# Fitting a minibinder to a bacterial DUF6892 domain

The surface this binder covered, on a bacterial DUF6892 domain-containing protein, combined acidic loops with neighbouring helices bearing leucine, phenylalanine and glutamate side chains. The 71-residue minibinder lay against it with two helices joined by a loop. All structures were computed, and every binding outcome was inferred from them rather than measured.

Target sequence: MGLLDFFKKKDLGIVEFENFNFKLAIIQELMYNQEKLKPKFNALEFCEEQGLDFEEYGERYAYQVPPEIKTWFEQVEIPKDMARHVKSLYFDGGNEVYLEASPIWDGEDDLFDITEISESELSQFPNLKTIDGTVLLMTDDVKQFLKSKGLRFLIEK

Starting binder: MSKKKRLNLIYLDWLEKNLIKAYRRQLRRRAAARKKGKKPTKKEKKSAKRSRRYFLKNLARFRKEKAELRR

Structure prediction before any mutation:
Amino acid sequence: MGLLDFFKKKDLGIVEFENFNFKLAIIQELMYNQEKLKPKFNALEFCEEQGLDFEEYGERYAYQVPPEIKTWFEQVEIPKDMARHVKSLYFDGGNEVYLEASPIWDGEDDLFDITEISESELSQFPNLKTIDGTVLLMTDDVKQFLKSKGLRFLIEK
Amino acid sequence: MSKKKRLNLIYLDWLEKNLIKAYRRQLRRRAAARKKGKKPTKKEKKSAKRSRRYFLKNLARFRKEKAELRR
């Protein structure tokens, strides 16, 4: 094996997303689970830095991702070579990304359900093979799409 | 930093971590129930709203108190 075979060309681009909730699932894995994607977002620190009253801000936007927080997550850049580390997505209503994206989310609506993933989006995660968790935060159409692309669902029933 | 301030910061950190852990458990349970097709009752909606307000109020309080101690 030559030394050149060892140094494979890196992907230098940025992952492009079309679905915000799919991006949040990827961010959960890279930012909160693996701690590779930095800086780690904390909604309370963000509000302090922005001069927002966290309690008032959270109550005002109780059933959505607050605008300034949504912009922050939309602006997160994920290098394509970092995307190779995503091998599984773990869905749980208590995932950190949901608490940070909507600080007073109560778990009783479909705010974070993934309703669409394009083939283009999914192709950027070549090592993503499994979906696991305690709950599937996605529509049946998205589940069927992912299965059609060969992903295994480890969560039962 | 004084010993008293350090012990107070440790205690506030503990309170915050446990508050977050408990609320994340509630989120997990409610999301699971919804995906099973259960609609929350009016009583359950009221309880969830009460829990959310308690969580938000105390999380903000603990972090404000920690910030004051670090000055």

## Helix 2 and the connecting loop

The first candidate changed L to Y at position 59, and what that produced was weaker predicted binding. Binder L59 had rested against target L44 and F54, whereas the variant could not be placed reliably. Tyrosine's larger ring and polar hydroxyl may have suited this greasy patch poorly.

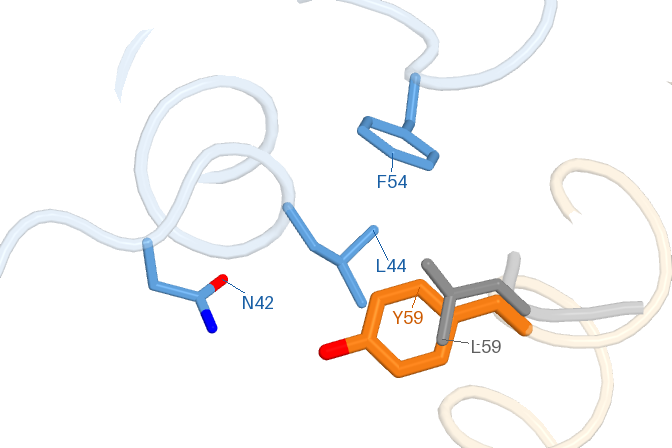
L to Y at position 59 near target N42, L44 and F54, with the old side chain gray, the new one orange and target residues blue. These views use one predicted model apiece and draw its polar contacts as dashes; only those that persist from model to model count as bonds in the text.

Changing R to Q at position 53 left the design a weaker binder in the prediction. The arginine had formed a salt bridge with target E59. Glutamine can hydrogen bond but has no charge, which may explain why no dependable binding arrangement emerged.

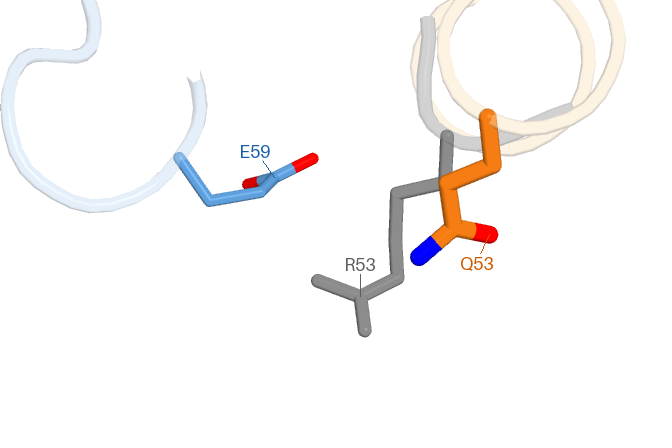
R to Q at position 53, with target E59.

The variant with P to L at position 40 was predicted to bind less strongly. This loop proline had leaned on target E108, and without it the binder's placement was uncertain. Proline restricts the backbone, so it may also have shaped the turn between the helices.

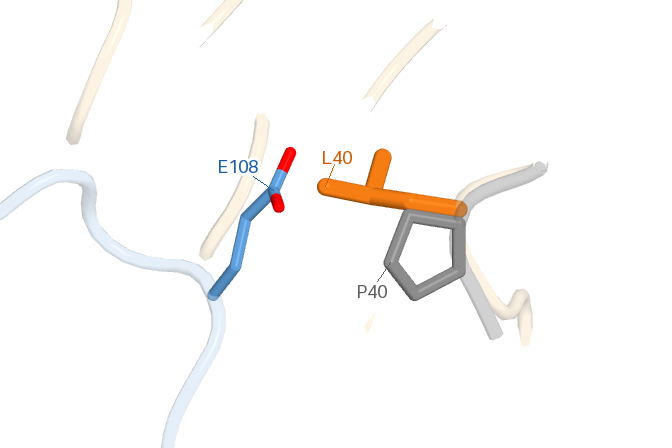
P to L at position 40 near target E108, with the variant overlaid on the earlier design's pose.

## Charged positions on both helices

Together, R to Y at position 28 and E to N at position 44 compromised predicted affinity. Binder R28 had paired with target D92, while binder E44 only grazed target E108. The new complex was too uncertain to read. Losing the salt bridge was a plausible cause, but this candidate could not separate the mutations.

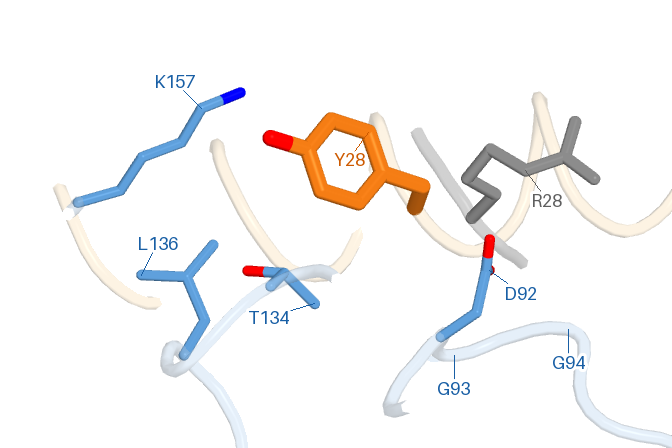
R to Y at position 28, with target D92, G93, G94, T134, L136 and K157.

What R to Y at position 53 produced was weaker modelled binding. Like glutamine, tyrosine removed the charge facing target E59 and gave no reliable placement, suggesting that the charge mattered at this stage. The starting binder remained the best design so far.

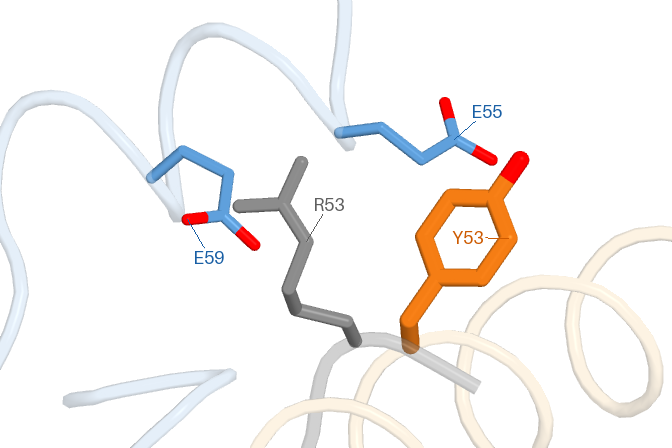
R to Y at position 53, with target E55 and E59.

## Along helix 1

Changing I to K at position 20 left the design a much stronger predicted binder. The isoleucine had brushed target L99, the lysine merely brushed target N42, and binder R63 lost its hydrogen bond to N42. Those contacts did not explain the gain, although a positive charge plausibly suited so acidic a surface. This became the best design so far.

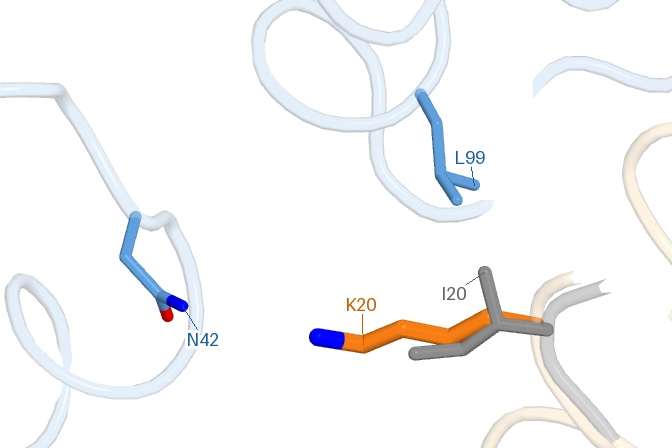
I to K at position 20, with target N42 and L99.

The variant with L to A at position 7 was expected to bind far less strongly. Binder L7 had made no lasting contact with the target, yet the variant had no trustworthy placement. Perhaps the leucine supported the binder's own fold, but the contacts offered no explanation.

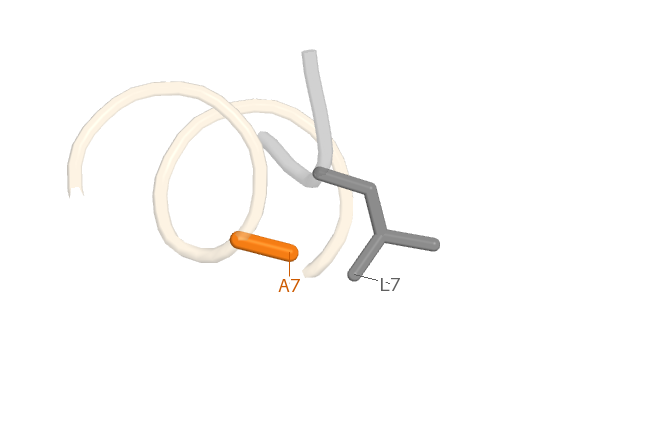
L to A at position 7, with no target residue near enough to draw.

The mutation of R to L at position 28 severely compromised predicted affinity. Leucine could not replace the salt bridge to target D92, and the binding arrangement became uncertain. Made alone, this change strengthened the case for a positive charge here.

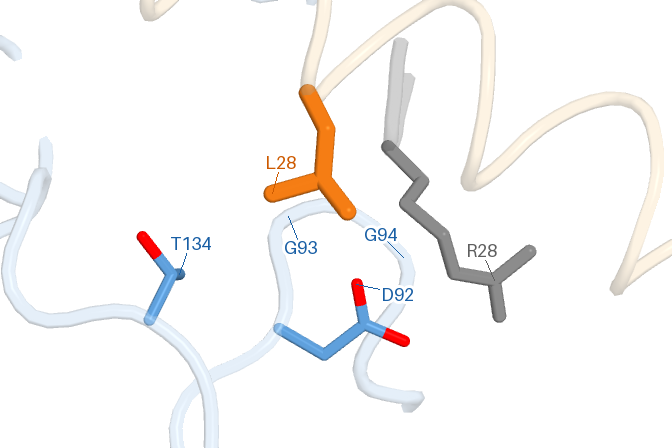
R to L at position 28, with target D92, G93, G94 and T134.

What R to H at position 30 and R to Y at position 34 jointly produced was much weaker predicted binding. Binder R30 had hydrogen bonded to the backbone of target D106 and lain against G107 and E108. Binder R34 had run along target E108 to D110, bonding to the D109 backbone and pairing with D113. The variant could not be placed reliably, perhaps because it shed too much charge beside this acidic loop, though neither mutation could be blamed individually.

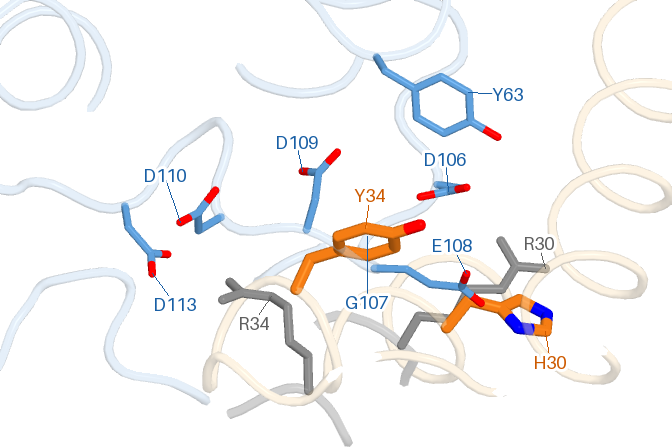
R to H at position 30 and R to Y at position 34, overlaid on the earlier design's pose, with target Y63, D106, G107, E108, D109, D110 and D113.

Changing A to T at position 31 left the design a stronger binder by prediction. Threonine kept alanine's backbone hydrogen bond to target G107 and added packing against G93, W105 and G107. Its small branched side chain apparently filled space that alanine had left empty. It was carried forward with K20.

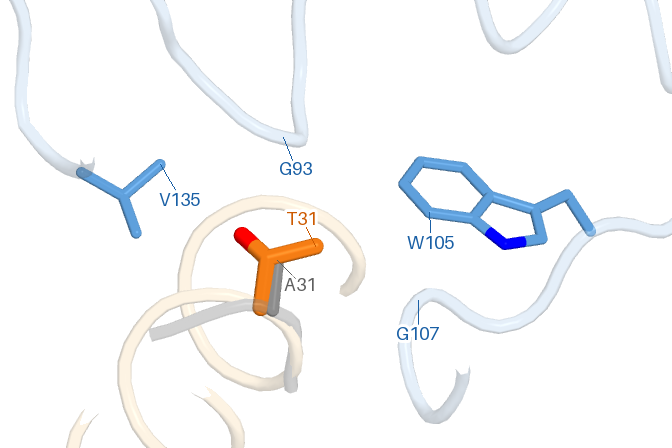
A to T at position 31, with target G93, W105, G107 and V135.

## Position 63 and the edges of the interface

The variant with R to A at position 63 was predicted to bind less strongly. In the best design so far, binder R63 lay against target L44 and formed a salt bridge with E48. Alanine made no lasting contact and the binder sat differently, suggesting that the long, charged side chain had helped locate helix 2.

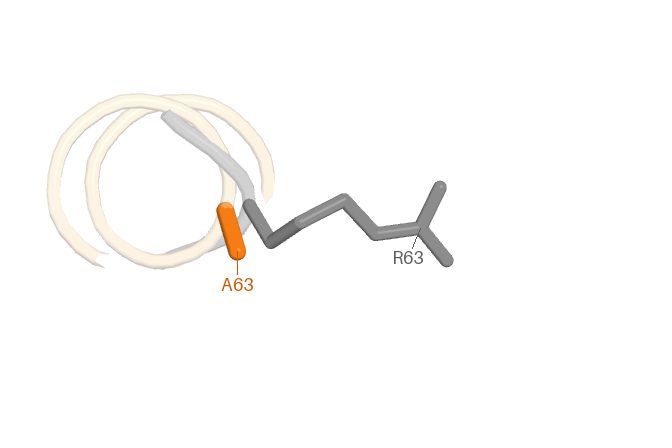
R to A at position 63, with the old binder overlaid on the new pose and no target residue near enough to draw.

Combining A to I at position 32 with A to L at position 60 boosted predicted affinity. Binder I32 only skimmed target T134 and V135, while L60 reached target F54, which the alanine had not engaged. Binder K20 lost packing against target L99, as did binder L56 against target E59 and I104. Extra hydrophobic cover on F54 was a plausible benefit, but neither mutation was tested alone. Both joined the best design so far.

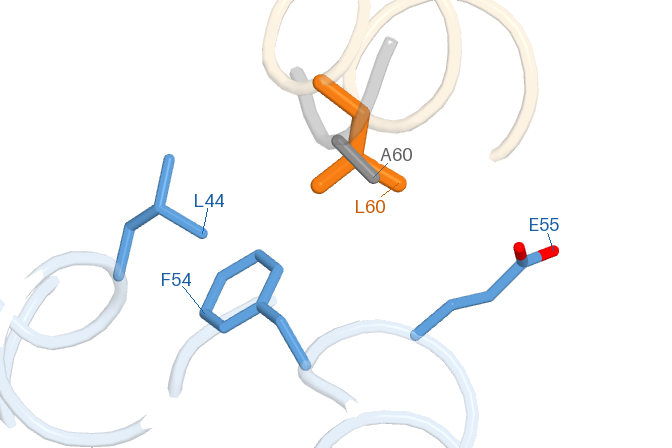
A to L at position 60, with target L44, F54 and E55.

## Facing the target's loop and hydrophobic patches

What Y to T at position 23 produced was far weaker computed binding. Binder Y23 had packed against target L99 while hydrogen bonding to the W105 backbone. Threonine, presumably too short to span that gap, held neither contact, and the binder adopted a different pose.

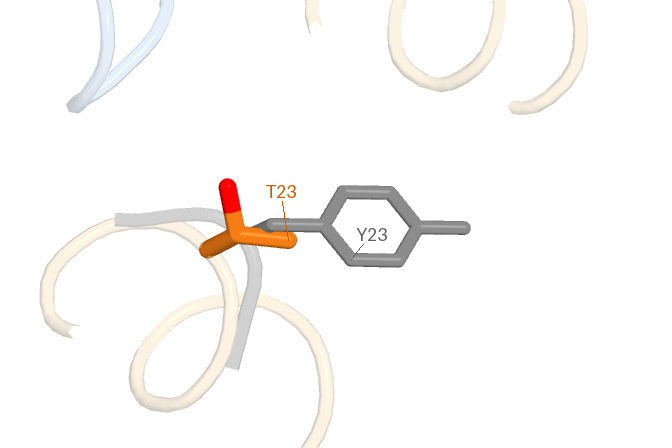
Y to T at position 23, with the old binder overlaid on the new pose and no target residue near enough to draw.

Pairing R to Y at position 34 with L to V at position 59 left the design a much weaker predicted binder. Neither new residue kept steady contact, so the arginine's hold on the acidic loop and the leucine's on target L44 and F54 both vanished. The binder shifted, its K35 losing packing against target V135 and its F55 against target L99.

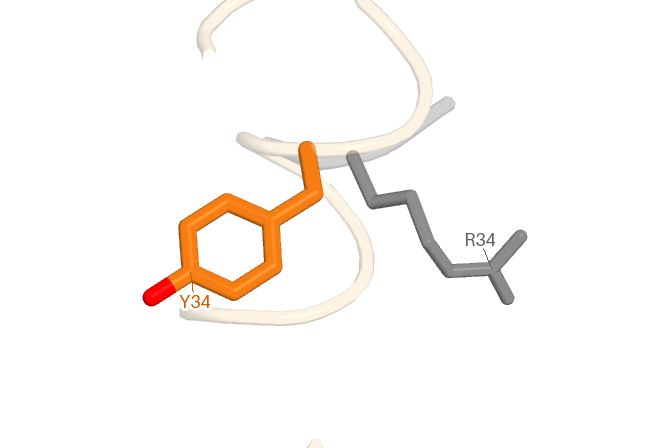
R to Y at position 34, with the old binder overlaid on the new pose and no target residue near enough to draw.

The variant with only R to Y at position 34 was predicted to bind about as strongly, and was not kept. Tyrosine preserved packing along target E108 to D110 but lost the D109 hydrogen bond and D113 salt bridge. Possibly compensating, binder K35 paired with target D110 and binder K20 regained target L99. This cast suspicion on V59 and H30 in the earlier pairs, although each might have done harm only in combination.

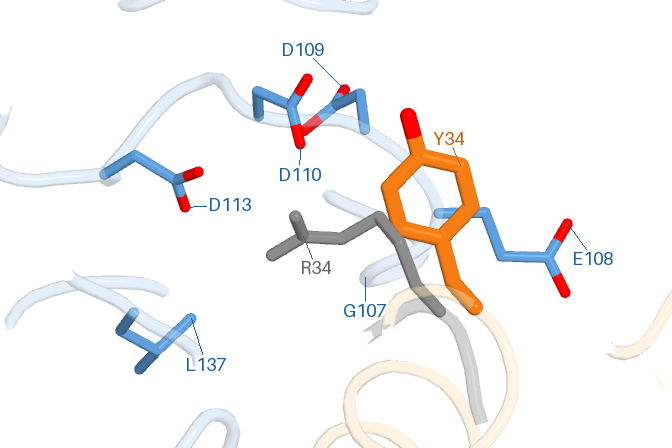
R to Y at position 34, with target G107, E108, D109, D110, D113 and L137.

The mutation of L to E at position 59 compromised predicted affinity. The binder's glutamate only grazed target L44 and lost F54, and gains between binder R24 and target E96, and binder L56 and target I104, evidently did not compensate. Alongside tyrosine and valine, it suggested that this patch preferred a nonpolar side chain of leucine's size.

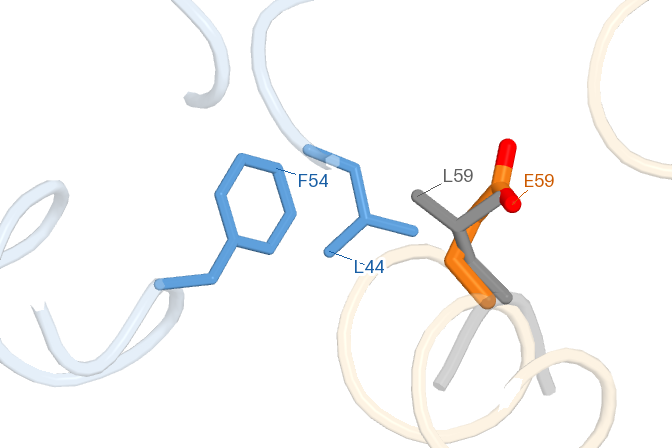
L to E at position 59, with target L44 and F54.

## What this surface wants

The best design overall carried I to K at position 20, A to T at 31, A to I at 32 and A to L at 60. It was predicted to bind far better than the start, with a confidently modelled interface.

Final binder: MSKKKRLNLIYLDWLEKNLKKAYRRQLRRRTIARKKGKKPTKKEKKSAKRSRRYFLKNLLRFRKEKAELRR

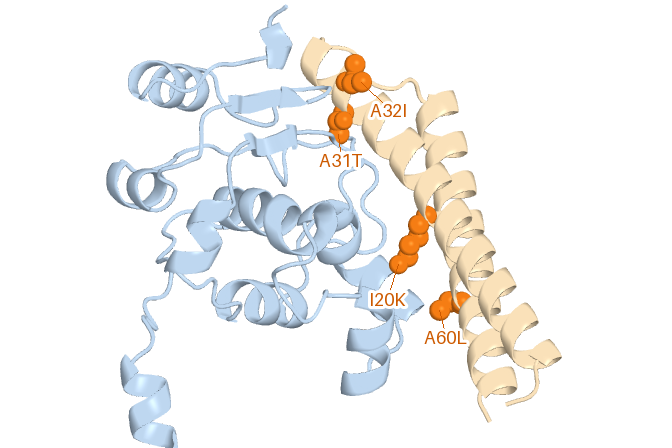
The whole final complex, with the target pale blue, the binder pale orange and side chains that differ from the start as orange spheres.

The predictions favored positive binder residues facing target acids: R28 at D92, R63 at E48, and K20, which paired with E100 in the final model. Binder R24, R30 and K35 also hydrogen bonded to the target's backbone, though none was tested alone. Position 34 accepted arginine or tyrosine along the acidic loop.

For packing, they favored binder Y23 spanning target L99 and W105, a compact T31 beside target G107, and binder L59 against target L44 and F54, with L60 a plausible addition.

They argued against removing the charge at binder positions 28 and 63, shortening Y23, or making position 59 bulkier or acidic. They also favored keeping binder P40, L7 and R53, although the last two made no steady target contact in the final model.